# Reshaping a minibinder for llama interleukin-6

The target is interleukin-6, an immune signalling protein, from the llama (Lama glama). The site is a mostly helical surface where nonpolar side chains lie among charged and polar ones.

Target sequence: FPTPVPLGEDFKDGTTSKRPFTSPDKTEELIKYILGRISAMRKEMCEKYDKCENSKEALSENNLNLPKMTEKDGCFQSGFNQETCLMRITIGLLEFQIYLDYLQNYYEGDKGNTEAVQISTKALIQLLRQKVKQPEEVSTPNPITGSSLLNKLQTENQWMKNTKMILILRSLEDFLQFSLRAVRIM

Starting minibinder, 63 residues: MKSPRFQRLLQAVVDADDVEEMLRIIAAMAKLVREARNGDDGDDDDDSFENLTDEAVDRVLRV

In silico complex, binder last:
């Protein structure tokens, strides 16, 4: 018999394979989702607010104490350690929460993106808590009390606020790119 | 201080059967939370999610 359908029939007609129980990994796909929303926000800032990734400006803005992935966190291929890395990712995302509150307050573009990033990051934290072996060791970050961050930003013009927001978005993007690579190794 | 309605939604995201359902719930949550934050006096609570109603949560989750 010539057909099954000449092309493409290997799956769609499809009793030849059962859909596996395993779907695409929710943790990996959620990270990708957040990264897509960040990309949309950065594009919007560039197109509407002329904040098109001023890298020198971003490099000079060190006083926000934004979370940063480093080699000792165990998430890089060199020195990879799954449990140390999972813990670092989870705690780092908790540290980002005050900065995401800042985005929520001051982002001038589509607030749907800021809400999606904030909610998705909370969901990612919850997924990751289920993966760490000692979830009781996930401490809330010290409340540095971004009082200093909030106080400075209340007296800043919009250009200064947009600069801070770009730095937050880039830092979160960088953090999540390393997180994504690490999750793929796991 | 915890918002039980928000926690129901987060648990549903964690329990979602596939990525598409997870992301649908997240998008609906983001919309609900934005509407609740904008339309409310705001309690002094650092979890602004307590303004969600059981009806709104049920609407998201009934799918």
């Amino acid at each position: 018999f010539p057909t099954p359908v000449p092309l493409g029939e290997d799956f769609k007609d499809g009793t030849t394979s059962k859909r596996p129980f395993t779907s695409p990994d929710k943790t990996e796909e959620l990270i990708k989702y957040i990264l897509g929303r960040i990309s949309a926000m950065r594009k919007e800032m560039c197109e509407k607010y002329d904040k098109c990734e001023n890298s020198k400006e971003a490099l000079s803005e060190n006083n926000l104490n934004l979370p940063k992935m480093t080699e000792k966190d165990g998430c890089f291929q060199s020195g990879f350690n799954q449990e140390t890395c999972l813990m670092r990712i989870t705690i780092g995302l908790l540290e980002f929460q005050i900065y995401l509150d800042y985005l929520q307050n001051y982002y001038e573009g589509d607030k749907g993106n800021t809400e999606a990033v904030q909610i998705s990051t909370k969901a990612l934290i919850q997924l990751l808590r289920q993966k760490v072996k000692q979830p009781e060791e996930v401490s809330t970050p010290n409340p540095i009390t971004g009082s200093s961050l909030l106080n400075k930003l209340q007296t800043e013009n919009q250009w200064m606020k947009n600069t801070k927001m770009i730095l937050i978005l880039r830092s979160l993007e960088d953090f999540l790119q390393f997180s994504l690579r690490a999750v793929r190794i796991m | 201080m915890k918002s039980p309605r928000f926690q129901r939604l987060l648990q549903a995201v964690v329990d979602a059967d596939d990525v598409e359902e997870m992301l649908r719930i997240i998008a609906a949550m983001a919309k609900l939370v934005r509407e609740a934050r904008n339309g409310d006096d705001g309690d002094d609570d650092d979890d602004s999610f307590e303004n969600l109603t059981d009806e709104a949560v049920d609407r998201v989750l009934r799918v």

The binder's first two helices cover the target's L30, Y33, I119, A123 and L127, and its third helix adds F49. Its backbone hydrogen bonds to target K26, while binder R37 forms a salt bridge with target E115. All structures and outcomes here are computed predictions, unverified by experiment.

## 1. What do L10I and L23F do?

Predicted binding is about the same, so the starting design stays. In the binder's first helix, I10 reaches target K122 and Q126 as well as A123. In the second, F23 adds target E29 and L30 to the contact leucine makes with Y33. Touching more residues does not by itself improve a design.

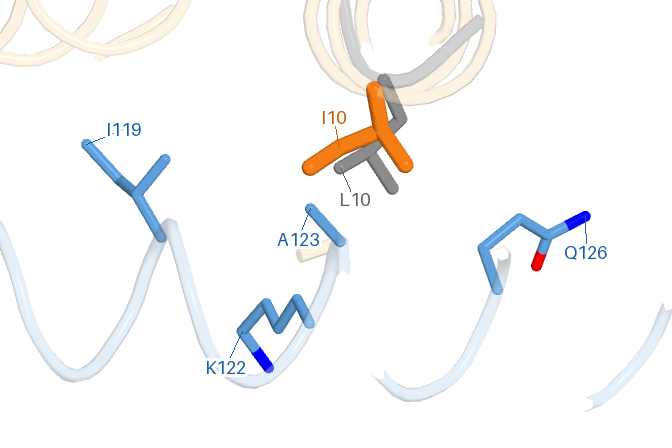
L10I beside target K122, A123 and Q126, with the old side chain gray, the new one orange and target residues blue. Here and below, any dashes link polar atoms that lie close in one sampled model; the text follows the consensus of the predictions, so the two can differ.

## 2. How does the binder respond to V13W, A30M and F49Q?

The result is a large predicted loss, and the mutant is dropped. It has no reliable placement on the target. Added bulk at positions 13 and 30 may crowd the interface, or glutamine may be unable to replace the ring lying against target I119 and K122.

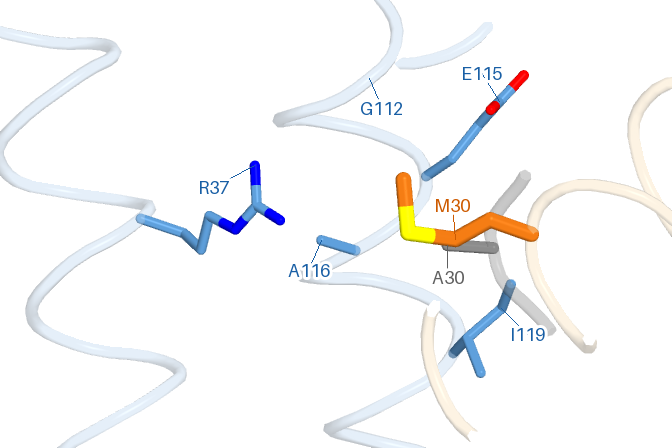
A30M among target R37, E115, A116 and I119.

## 3. What follows from F6Y and D45V?

Little change in binding is expected, and neither is kept. In the third helix, V45 meets target Q118, I119 and K122, where aspartate has no lasting contact. However, binder Y6 leaves target I119 and only grazes K122, and binder R37 loses its salt bridge. These effects may cancel.

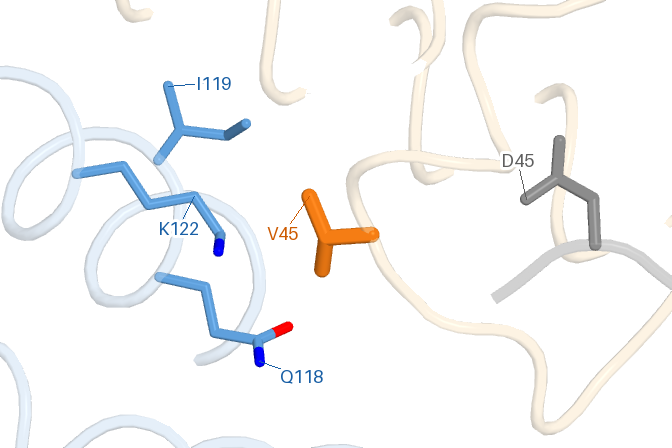
D45V near target Q118, I119 and K122, with the old binder overlaid on the new pose.

## 4. How do V13D, V19H and R37N fare?

This mutant is expected to be a weaker binder and is set aside. Binder H19 keeps valine's neighbours, but D13 loses the backbone hydrogen bond to target K26. The short, neutral N37 gives up arginine's salt bridge to target E115 and hydrogen bond to Q118. Either disruption could contribute.

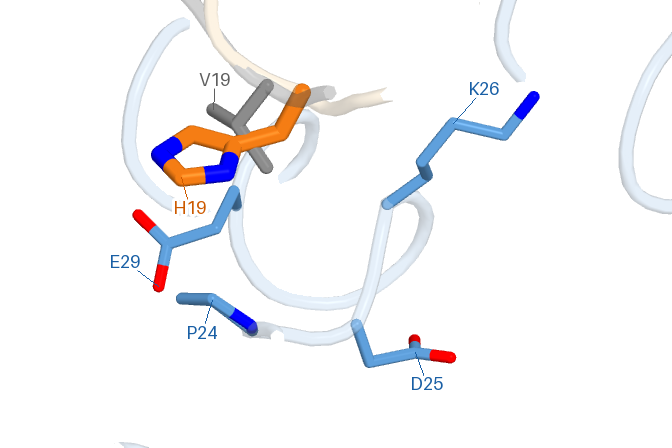
V19H beside target P24, K26 and E29.

## 5. What happens when L23F is paired with R34K?

There is a slight predicted gain, making this the best design so far. Binder F23 again spreads across target E29, L30 and Y33, while K34 only brushes E115, where arginine rests against both K111 and E115. An aromatic ring plausibly suits the leucine and tyrosine, but the same contacts appear in mutant 1 without a gain, so the cause is uncertain.

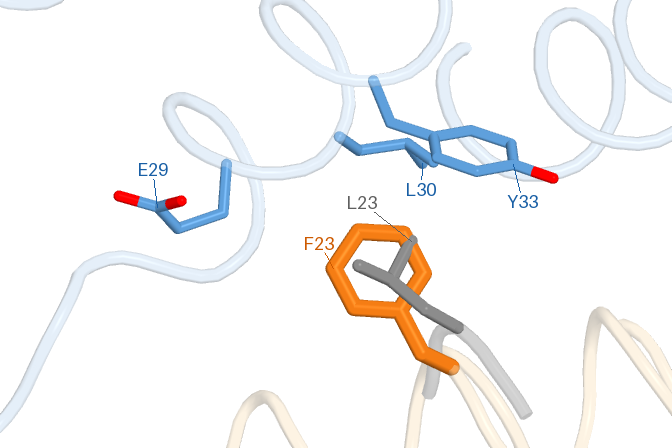
L23F against target E29, L30 and Y33.

## 6. What is the effect of V13I and V19T?

They bring a predicted loss and are not kept. Binder I13 adds contact with target A123, but T19, early in the second helix, loses target P24. Exchanging a methyl group for a hydroxyl may suit that proline poorly, although the two replacements cannot be judged separately.

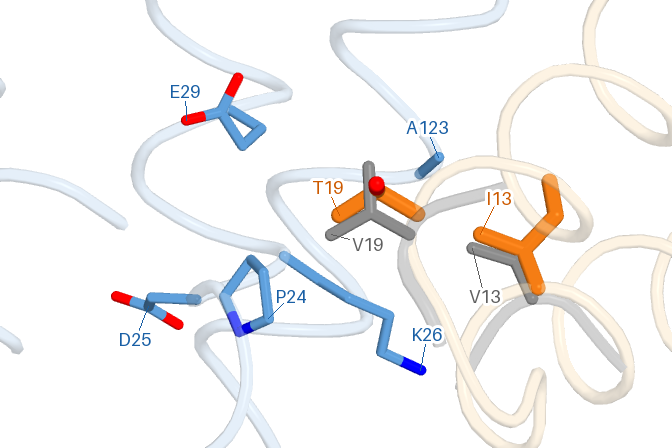
V19T and V13I with target P24, K26, E29 and A123.

## 7. Where do K2L, F6Y and D43N lead?

Expected binding hardly moves, so the design stays as it is. Binder L2 gains contact with target K122, Y6 touches that lysine as phenylalanine does, and loop position 43 still has no steady partner. Packing lost at binder I26 and V33 may offset the addition.

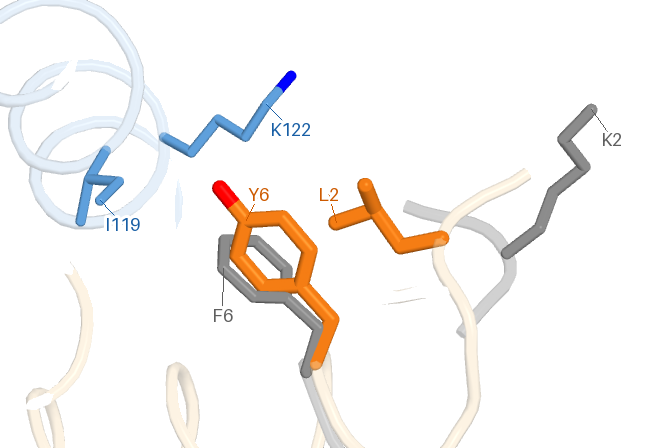
F6Y and K2L near target I119 and K122.

## 8. What comes of A16D, D18A and I26Y?

A much weaker binder is expected, and the mutant is discarded. No dependable bound arrangement emerges. Beforehand, binder I26 sits against target L30 and A123, and loop residue A16 hydrogen bonds through its backbone to target K26. Tyrosine may be too large, or moving a negative charge along the loop may disturb it.

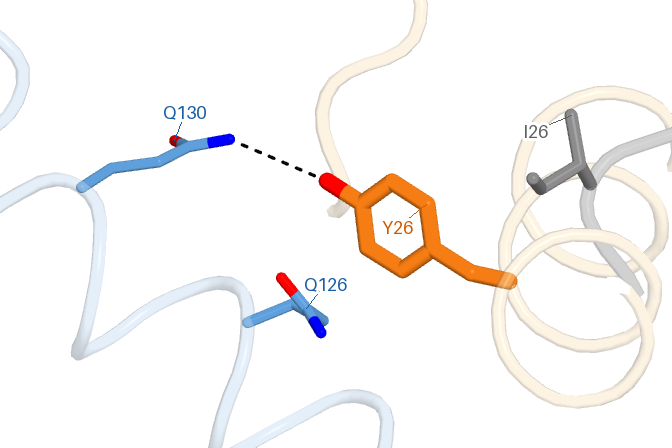
I26Y with target Q126 and Q130, the old binder superimposed on the new pose.

## 9. Do V33A and D43N alter binding?

The prediction is essentially unchanged, and neither is adopted. Shortening binder residue 33 shifts its contact from target I119 to E115, while binder F49 picks up I119. Binder N43 finds no regular partner. Valine at position 33 appears dispensable.

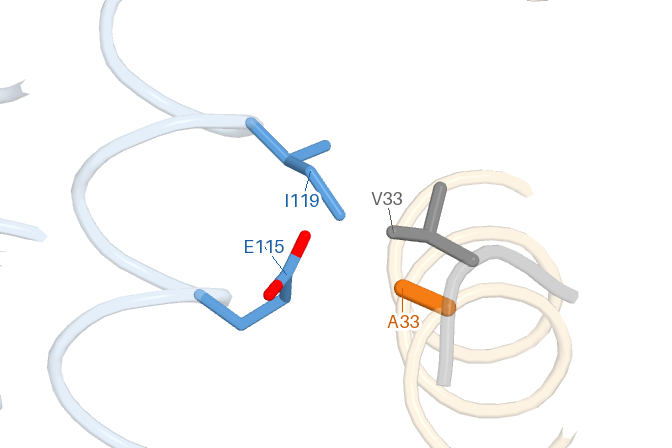
V33A beside target E115 and I119.

## 10. How do L10I, Q11D and F49L perform together?

Predicted binding stays level, so mutant 5 remains the best design so far. Binder I10 keeps leucine's partners, D11 only skims target Q126, and L49 loses phenylalanine's contact with target K122. The ring at position 49 seems unnecessary here, though a new salt bridge from binder E20 to target K18 may compensate.

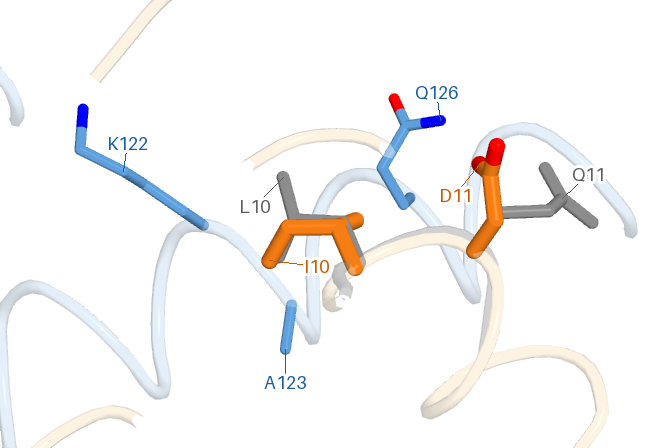
L10I and Q11D facing target K122, A123 and Q126.

## 11. What about L10I and Q11D with A30E?

This combination gives a predicted gain, and all three are carried forward. Alanine 30, in the binder's second helix, scarcely reaches the target. Glutamate there forms a salt bridge with the target's R37, hydrogen bonds to its Y33 and rests against its A116.

Because L10I and Q11D also occur in mutant 10, A30E is the likeliest contributor, probably by placing a carboxylate within reach of a positive charge and a hydroxyl. The comparison is imperfect, since mutant 10 also carries F49L.

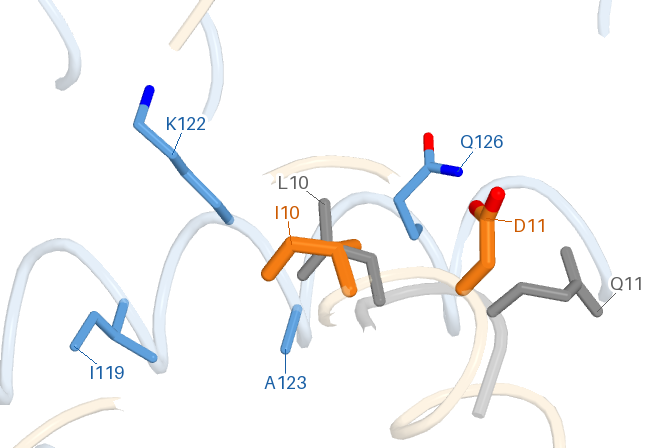
L10I and Q11D near target I119, K122, A123 and Q126.

## 12. What does combining V33A with D45V do?

The mutant is expected to be a stronger binder and becomes the best design so far. Binder residue 33 touches target E115 before and after, and residue 45 has no consistent contact in either form. Binder S48 gains a hydrogen bond to target E115, but other packing is lost, so the contacts do not clearly explain the gain.

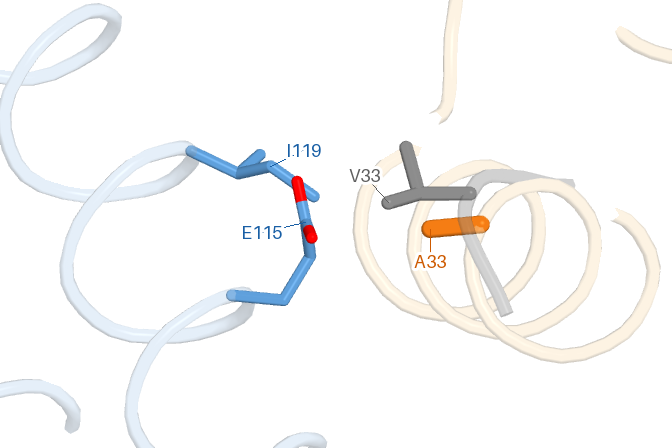
V33A next to target E115 and I119.

## 13. How do M1Y and V13E affect the design?

They produce a large predicted loss and are rejected. The mutant cannot be placed on the target with confidence. Binder M1 has only a marginal contact to lose, whereas V13 lies against target A123. A charge beside that nonpolar residue may be costly, which would also fit mutant 4 and its V13D, but M1Y cannot be excluded.

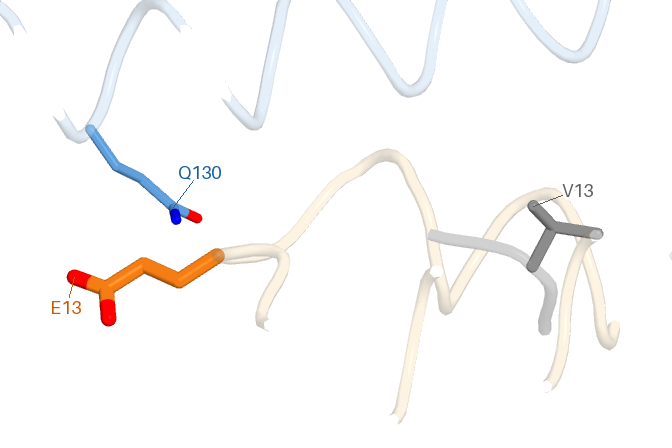
V13E with target Q130, the old binder laid over the new pose.

## 14. What results from I10R and A33L?

No appreciable change is predicted, and neither is retained. Binder R10 keeps target K122 and Q126 but leaves A123, while the longer L33 reaches I119 as well as E115. That extra nonpolar contact may be balanced by binder R37 and S48 losing their polar bonds to target E115.

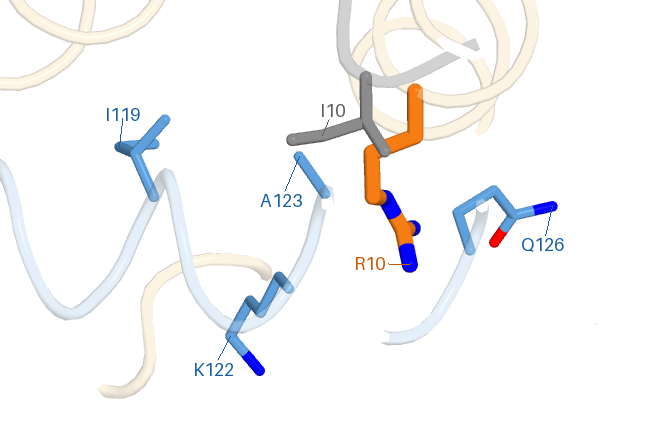
I10R among target I119, K122, A123 and Q126.

## 15. What happens with V14S and F23N?

Binding is expected to be similar, so mutant 12 stays in place. Binder S14 preserves the backbone bond to target K26 and hydrogen bonds to Q130, which valine only leans against. Binder N23 loses all the ring's steady contacts. Either new polar bonds compensate, or the ring matters less than its contacts suggest.

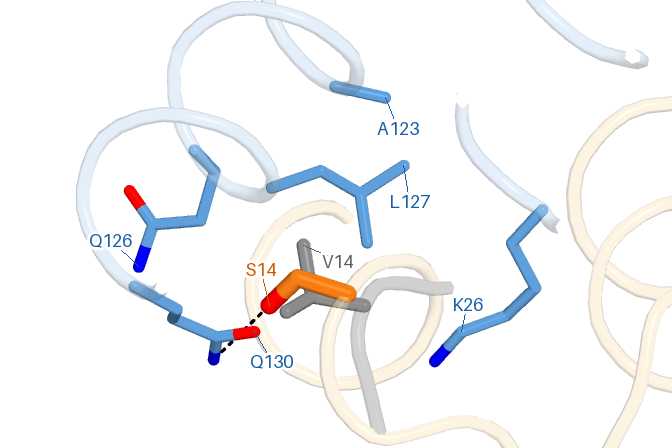
V14S with target K26, Q126, L127 and Q130.

## 16. What do V13I, D18W and S48K bring?

They yield a slight predicted gain, and all are kept. Binder I13 stays against target A123 and restores a backbone hydrogen bond to K26, while W18 makes only glancing contact. In the third helix, K48 replaces serine's hydrogen bond to target E115 with a salt bridge. That charge pairing may help, but no replacement is isolated, and V13I also appears in the loss of mutant 6.

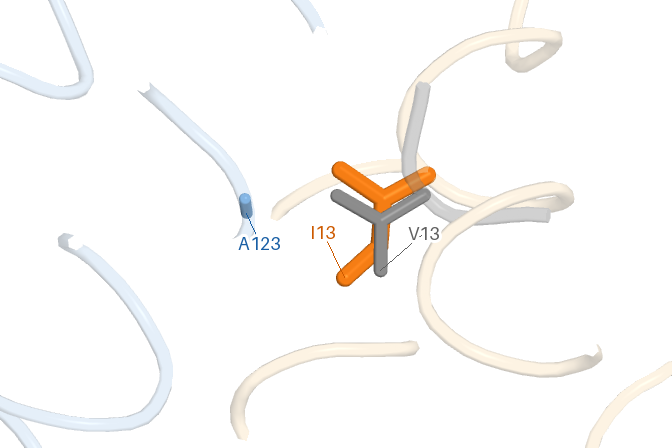
V13I beside target A123.

## What does this target want from a binder?

Mutant 16 is the overall best, with a large predicted gain over the start and a confidently modelled interface. It carries L10I, Q11D, V13I, D18W, L23F, A30E, V33A, R34K, D45V and S48K.

Final sequence: MKSPRFQRLIDAIVDADWVEEMFRIIAAMEKLAKEARNGDDGDDVDDKFENLTDEAVDRVLRV

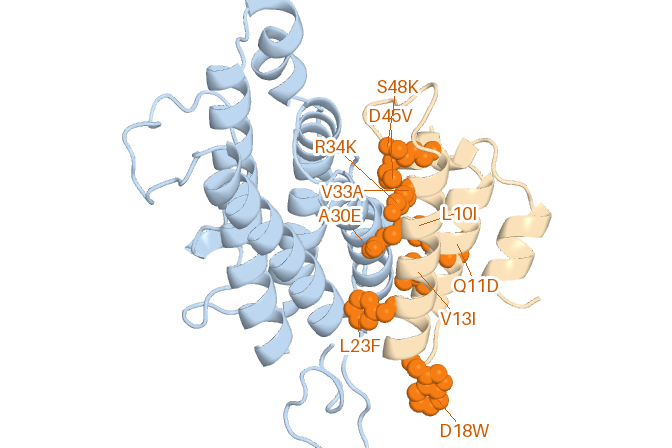
The final complex, with the target pale blue, the binder pale orange and side chains that differ from the start as orange spheres.

The predictions favor a nonpolar centre. Binder I10, I13 and V14 cover the target helix around A123, while V19, M22 and F23 cover the stretch from target P24 to Y33. Binder M29 and V45 meet target I119, and the backbone at binder positions 13, 14 and 16 holds target K26.

Around that centre, they favor complementary charges: glutamate at binder position 30 for the target's R37 and Y33, and positive side chains at binder positions 37 and 48 for its E115. Binder positions 10, 14, 23 and 33 appear to accept varied side chains.

The predictions argue against acidic or very bulky residues at binder position 13, tyrosine at 26, methionine at 30, and giving up binder V19 or R37. Each warning comes from mutants with several replacements, so it marks a suspect rather than a proven cause.